Researcher: How does a small protein hold on to a helical surface where leucine, alanine and methionine lie among positive charges and polar groups? It has to cover the greasy part while giving the polar side chains partners in place of water. The site is on a bacterial glutathione S-transferase, and the design is a 72-residue minibinder.

The target sequence is: MYTMYSLAGSCSTGIVVLLEKLGVDYKLEHRDDVENYKQIVPTGQVPALKTPEGQIITEGAAIGLYLLEKHDQDLIPPTPEGRAEFNRWLMFNYATLHPAYGRIFALKGAMADETNQQATMQKMADKVTDLWAILDTHLEGRDYVVGDTPTLIDYLLAIYISWEKNFSGIKISHGKNIEKHVAKVAELPEFKSAYAREGIEFKSAA

The starting binder is: SGKTREELLEEAKEAARASGDPADPDVVALAILVVNDDIDNADLAEVLAGYSEEEKDEFFRLLSRFLDEFGR

Predicted complex (target, then binder):
Amino acid sequence: MYTMYSLAGSCSTGIVVLLEKLGVDYKLEHRDDVENYKQIVPTGQVPALKTPEGQIITEGAAIGLYLLEKHDQDLIPPTPEGRAEFNRWLMFNYATLHPAYGRIFALKGAMADETNQQATMQKMADKVTDLWAILDTHLEGRDYVVGDTPTLIDYLLAIYISWEKNFSGIKISHGKNIEKHVAKVAELPEFKSAYAREGIEFKSAA
Amino acid sequence: SGKTREELLEEAKEAARASGDPADPDVVALAILVVNDDIDNADLAEVLAGYSEEEKDEFFRLLSRFLDEFGR
């Protein structure tokens, strides 16, 4: 049995969605309920996965690739070119899009109630809008970011958008293809099951 | 490429002194690091947590200026 270490609604919920999709047995442990979490995961970060053999795997991309290789290799593209395309969109999520949201969180933590600071934050949010435009263009004529079925890549997009409820006074635009895509992903059985399992509701940004 | 945080900071301070802005060079350097994507989010949050309200206000003004001048 796997143990999945998560924070509800964080990027780690994307791995919970993947575990639900794969139908594997796992115990869900929320980090804040785990005594001495840093003894298990020295960085204190989520996601982290403990395998049935007792191995601790950290980094969401590594966990996702491990779970696919172990439980559903048909979701892994069979060619080096297909894997490069899958991996580049997976890393676009983890290394480009997620850190861009992290920049807004870091700056918002420092904000006072100043009009010029809000205008500056909107400029930073516009950079995130530019990243979504790349994905929106890519989704033209596609049901999912890669291939014909949803993957961790798609689950993470919906999760990132849900963070925008914390960005009062700032607008991020996604594009019509992304908005349709996120609405579709939010209705997937695995997505609903993961959110129920974590005890949270999915809310798209207004 | 393999530059340390300290090396990136010193390069940003040199650029800050060259910028001509009258604000504290350390605050100008932080704004440059953010525009150039040369500081990670944890380090940025830590530095900003130590700023006074006046330093934060200068930082956001400078960030806005440099995003207009150098941002992509």

Modeller: Every structure here is computed, and every effect comes from comparing predictions rather than measurements. Residues numbered 99 and above are the target's, and those up to 72 are the binder's.

At the start, the binder's fourth helix lays Phe59, Phe60 and Leu63 against target Leu107. Ser64 hydrogen-bonds to Lys123, Asp68 forms a salt bridge with it, and Leu67 rests on Lys123 and Met124. From the third helix, Leu44 meets Arg103 and Leu107, Leu48 meets Ala110, and Asn41 hydrogen-bonds to the backbone of Pro99 and Arg103. Asp37, in a loop, pairs with the charge of Arg103.

Researcher: With that as the reference, is V34L/N41G/E53R/D57E a weaker or stronger partner for the target?

Modeller: Much weaker, the prediction suggests, and it has no reliable placement on the target. Val34, Glu53 and Asp57 only graze the surface, whereas glycine at 41 removes a hydrogen-bonding amide. That loss is the likeliest cause, though four simultaneous mutations leave it unproven.

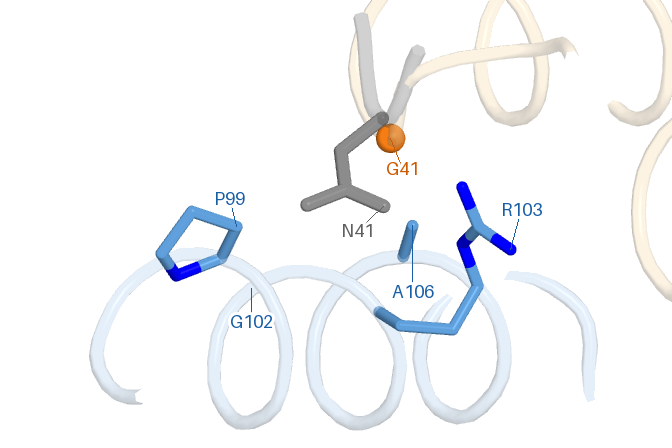
N41G laid onto the earlier pose, with the old side chain gray, the new residue orange, and target Pro99, Gly102, Arg103 and Ala106 blue. Dashes in these pictures mark polar contacts in a single prediction; a bond that most other predictions lack is treated as absent in the text.

Researcher: Does F59D/D68N outperform the reference at binding?

Modeller: No, it is predicted to underperform badly, with no dependable pose. Both mutations fall in the fourth helix. Asp59 puts a charge where a ring covers target Leu107, and Asn68 removes the charge that pairs with Lys123. Either could be costly.

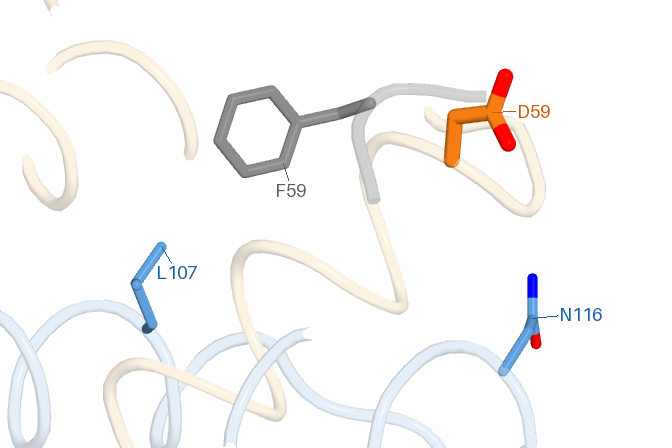
F59D laid onto the earlier pose, beside target Leu107 and Asn116.

Researcher: Does E53D/F60Y weaken binding?

Modeller: Yes, in the prediction it does. Position 53 only shifts a glancing contact from target Ala112 to Met111. Tyr60 keeps Leu107 and Gln117, adds Asn116 and hydrogen-bonds to the Leu107 backbone, but gives up phenylalanine's packing against Ala110, Met111 and Thr120. The new bond probably fails to repay the lost packing.

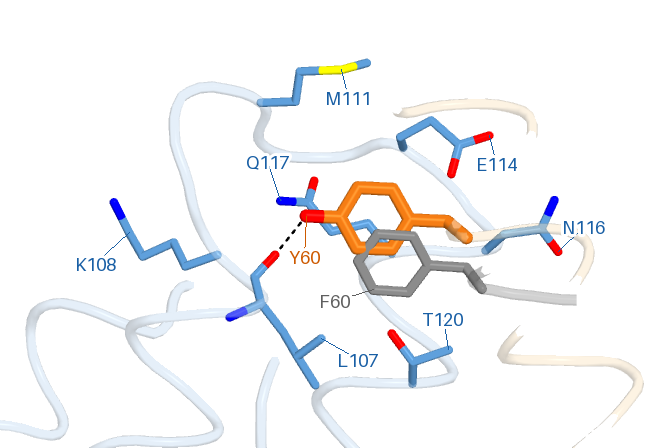
F60Y among target Leu107, Met111, Asn116, Gln117 and Thr120.

Researcher: Where does D37E/D57N land relative to the reference?

Modeller: Above it in predicted binding, so this candidate becomes the reference. The longer Glu37 keeps the salt bridge to target Arg103 and also lies against it. In the fourth helix, Asn57 hydrogen-bonds to Gln117, which aspartate hardly reaches, perhaps because an amide can donate as well as accept.

Elsewhere, Leu44 trades Arg103 for Ala106 and Lys56 meets Ala112, while Ile39 and Asn41 each lose a hydrogen bond to Arg103. Neither mutation can take the credit alone.

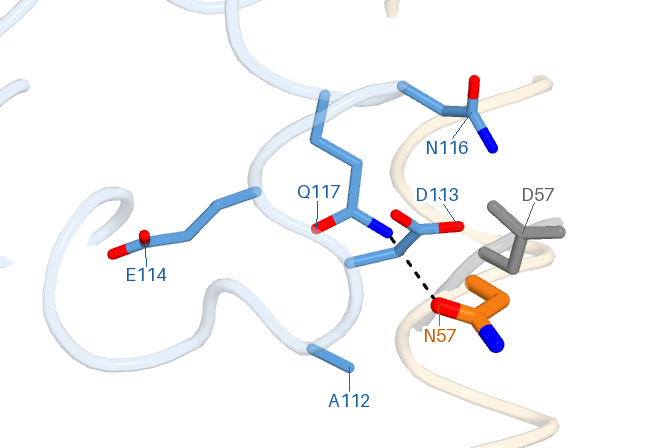
D57N near target Ala112, Asp113, Asn116 and Gln117.

Researcher: Is it true that N36K/E37D/N41D/F59N would leave binding unaffected?

Modeller: No, predicted binding drops sharply, and the pose becomes uncertain. Asn36, in the second helix, has no steady contact, and E37D restores the starting residue. I suspect the other two mutations: Asp41 cannot donate side-chain hydrogen bonds to the target backbone, and Asn59 offers Leu107 a polar group in place of a ring.

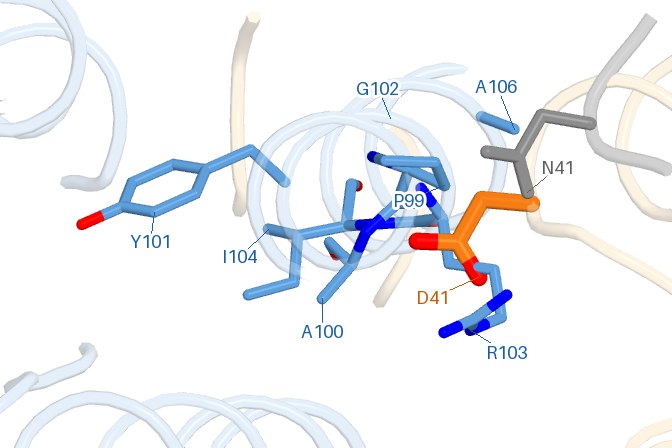
N41D laid onto the earlier pose, near target Pro99, Gly102 and Arg103.

Researcher: Is N41Q/L44A/D68N/R72I a weaker or stronger partner?

Modeller: Far weaker, as modelled, with no trustworthy arrangement to inspect. Gln41 keeps the amide but extends its reach, Ala44 shortens a side chain that covers target Ala106 and Leu107, and Asn68 forfeits the salt bridge. These costs may add up. Arg72, at the binder's tail, only brushes Lys127 and Asp130, so it has less to lose.

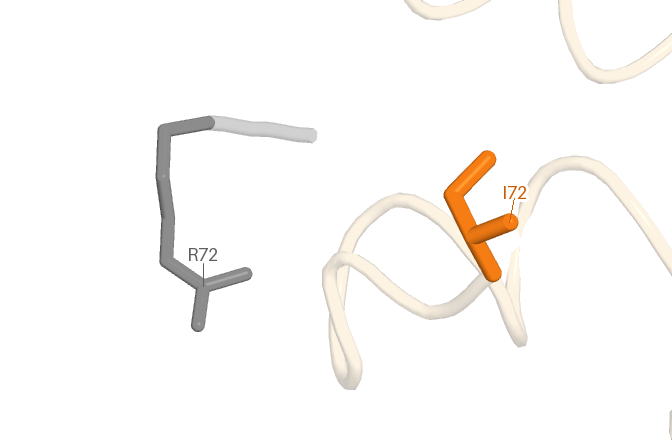
R72I laid onto the earlier pose, with no target residue close enough to draw.

Researcher: Does N41R/K56R/F60Y/S64M outperform the reference?

Modeller: No, its computed binding falls far short, and its placement is unresolved. Arg56 preserves the charge beside target Ala112, but Arg41 replaces a compact amide with a long cation, and Met64 lacks the hydroxyl that bonds to Lys123. Tyr60 again appears in a losing candidate, although its share is unknown.

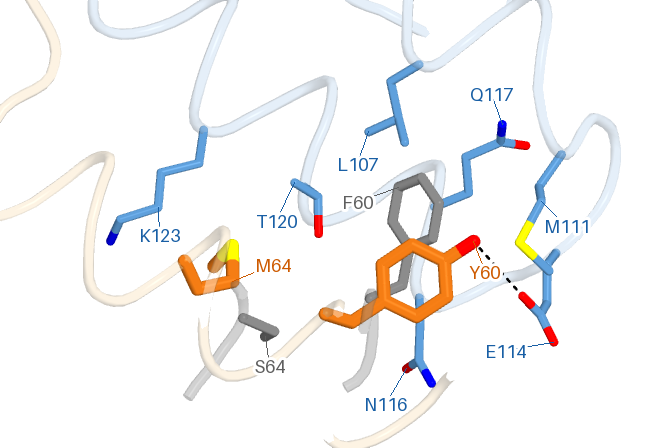
F60Y and S64M with target Leu107, Met111, Gln117, Thr120 and Lys123.

Researcher: Does F59L/S64R weaken binding?

Modeller: Yes, it is predicted to weaken it greatly. Leu59 scarcely reaches target Leu107. Arg64 lies against Ala119, giving up serine's contact with Thr120 and hydrogen bond to Lys123. Binder Lys56 also loses Ala112, and Arg72 comes close to the like charge of Lys127. Thinner packing and extra positive charge near target lysines plausibly both hurt.

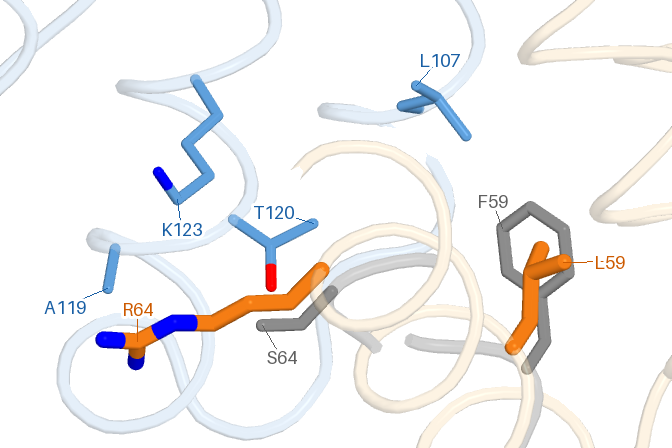
S64R and F59L with target Leu107, Ala119, Thr120 and Lys123.

Researcher: Where does D38E/K56R/L62V/S64N land?

Modeller: Above the reference in modelled binding, and all four mutations carry forward. Asn64 keeps serine's contacts and adds a hydrogen bond to target Thr120, so it now bonds to both Thr120 and Lys123. Arg56 rests on Ala110 instead of Ala112. Loop position 38 and helical position 62 make no steady contact before or after.

Around Arg103, Ile39 and Asn41 regain their hydrogen bonds and Leu44 returns from Ala106, while Glu37 loses both its packing and its salt bridge. Asn64 is an appealing explanation, but nothing isolates it.

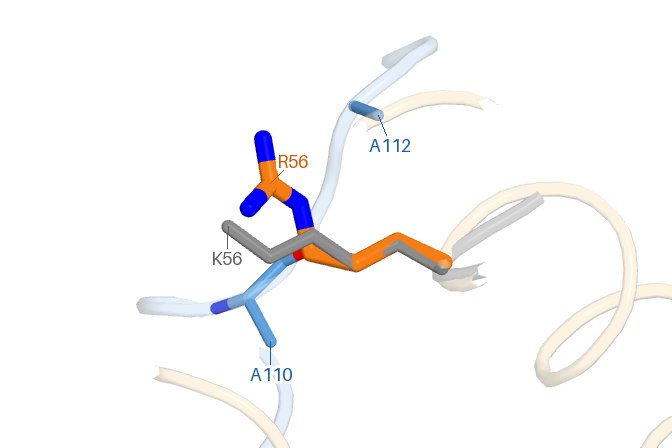
K56R beside target Ala110 and Ala112.

Researcher: Would F59P/L67A leave binding unaffected relative to this new reference?

Modeller: No, binding is expected to fall steeply, and no convincing complex emerges. Proline removes the ring on target Leu107 and may distort the fourth helix. Ala67 is probably too short to cover Lys123 and Met124 as leucine does.

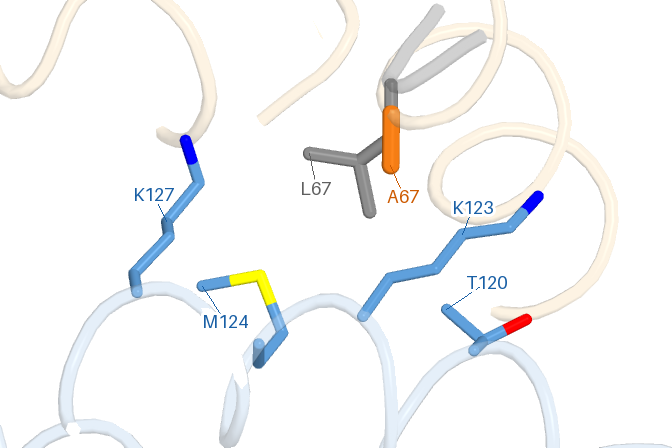
L67A laid onto the earlier pose, facing target Thr120, Lys123, Met124 and Lys127.

Researcher: Does N41V/A45L/F60T/N64L make a weaker or stronger partner?

Modeller: A much weaker one, by prediction, without a settled pose. Val41 and Leu64 cannot make the side-chain hydrogen bonds of the asparagines, while Thr60 puts a small polar group where a ring spans target Leu107, Met111 and Met121. The chemistry seems mismatched in both directions. Leu45 also adds bulk where the third helix skims Ala106.

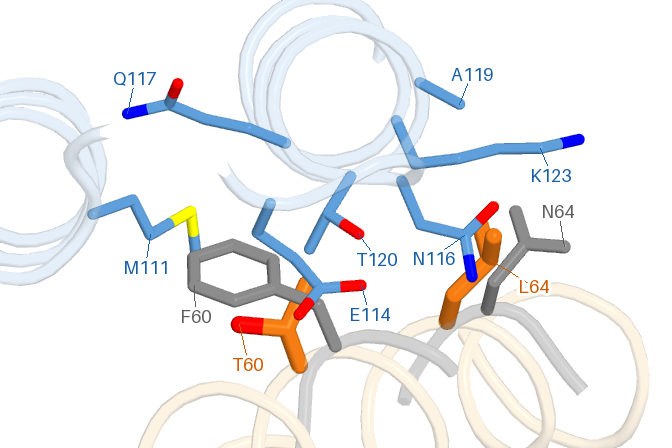
F60T and N64L with target Met111, Gln117, Thr120 and Lys123.

Researcher: Does A45P/E53Q/R56F/F60L outperform the reference?

Modeller: No, it underperforms heavily in the prediction and cannot be placed with confidence. Pro45 may disrupt the third helix, and Leu60, though hydrophobic, lacks phenylalanine's broad face. Phe56 changes the group lying on target Ala110, while Gln53 alters only a marginal contact.

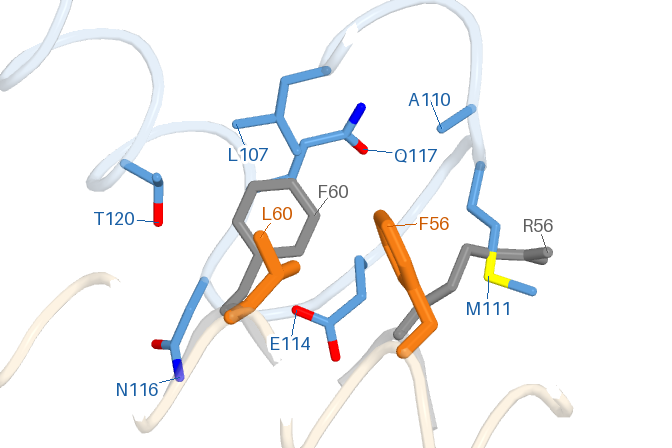
F60L and R56F with target Leu107, Ala110, Met111 and Gln117.

Researcher: Does D40Y/E53P/L63F/G71E weaken binding?

Modeller: Yes, severely, as computed, and the pose is unreliable. Of the replaced residues, only Leu63 sits firmly on the target, against Leu107 and Thr120, and a ring may crowd that space. Pro53 could also disturb the fourth helix. Asp40 and Gly71 merely graze Arg103 and Lys127, so their contacts explain little.

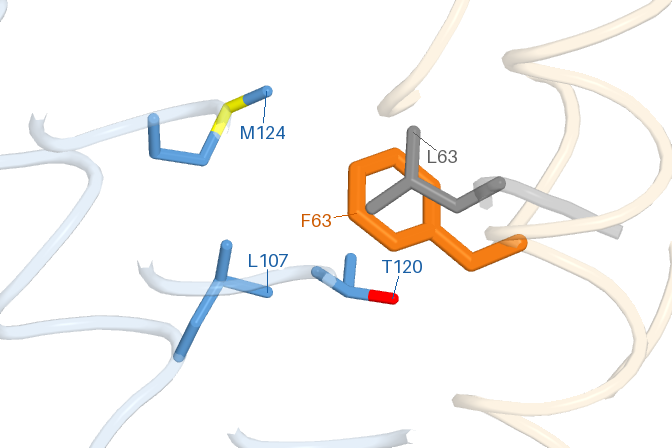
L63F beside target Leu107, Thr120 and Met124.

Researcher: Where does N57H/F60V/N64H/D68Q land relative to the reference?

Modeller: Far below it in expected binding, with no clear bound arrangement. All four positions face the target from the fourth helix. The histidines may not reproduce the asparagines' bonds to Gln117, Thr120 and Lys123, Val60 offers much less packing surface, and Gln68 has no charge for Lys123.

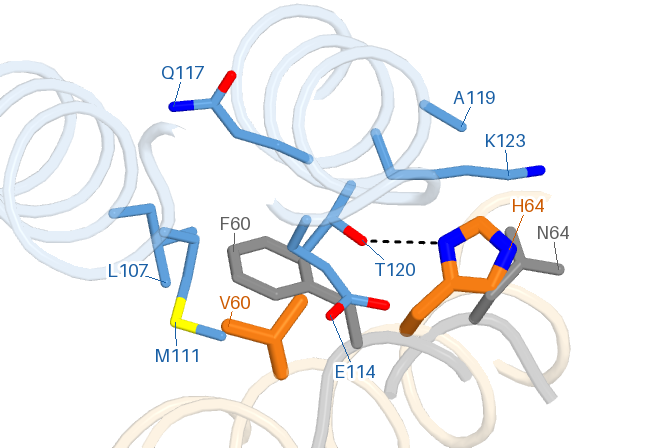
F60V and N64H with target Leu107, Met111, Gln117, Thr120 and Lys123.

Researcher: Is it true that N41T/L48M/R56M/F60H would leave binding unaffected?

Modeller: No, a large drop is predicted, and the binder's position is in doubt. Thr41 probably cannot match asparagine's reach to the target backbone, and His60 brings a smaller, more polar ring to a largely greasy patch. The methionines replace two side chains that rest on Ala110, with effects that cannot be separated.

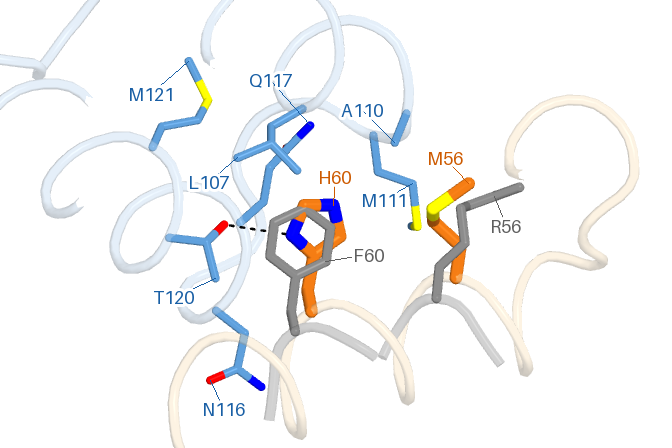
F60H and R56M with target Leu107, Ala110, Met111 and Met121.

Researcher: Is A45I/N57H/F60N/L63S a weaker or stronger partner?

Modeller: Far weaker, it appears from the prediction, again without a credible pose. Asn60 and Ser63 replace two hydrophobic contacts on target Leu107 with small polar groups, which is likely the main cost. His57 puts the Gln117 bond at risk, and Ile45 adds bulk near Ala106.

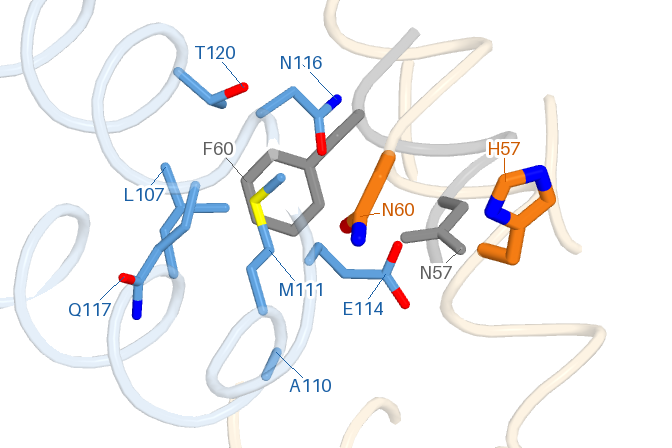
F60N and N57H with target Leu107, Met111, Gln117 and Thr120.

Researcher: Which design comes out best overall?

Modeller: The one carrying D37E/D38E/K56R/D57N/L62V/S64N. Its predicted binding is far better than the starting design's, and its interface is modelled with confidence.

Its sequence is: SGKTREELLEEAKEAARASGDPADPDVVALAILVVNEEIDNADLAEVLAGYSEEERNEFFRVLNRFLDEFGR

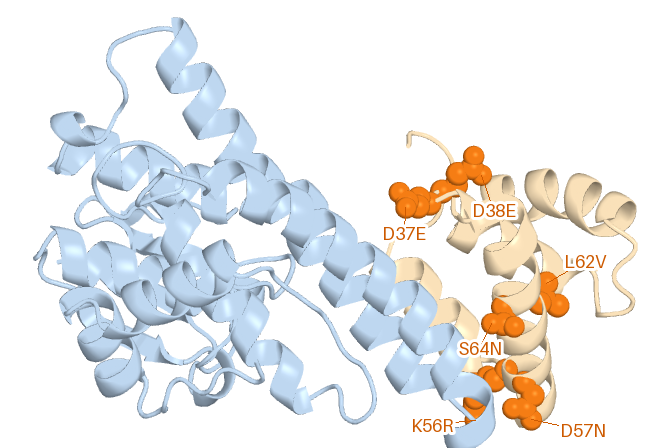
The whole final complex, with the target pale blue, the binder pale orange and the side chains that differ from the start as orange spheres.

Researcher: What does this target want from a binder?

Modeller: The predictions favor a hydrophobic centre bordered by well-placed polar groups, although every candidate combines mutations, so each position's role is inferred. In the centre, binder Phe59, Phe60, Leu44 and Leu63 gather around target Leu107, with Phe60 also reaching Met111 and Met121. Leu48 and Arg56 cover Ala110, and Leu67 covers Lys123 and Met124.

At the border they favor short amides: Asn41 for the backbone of Pro99 and Arg103, Asn57 for Gln117, and Asn64 for Thr120 and Lys123. Asp68 supplies a negative charge for Lys123.

They argue against shrinking the central side chains or making them polar, replacing Asn41, putting bulky or positive groups at 64, neutralizing Asp68, and introducing proline into the contacting helices. Even the candidates with close substitutes, such as tyrosine or leucine at 60, fare worse, which suggests that shape matters here as well as hydrophobicity.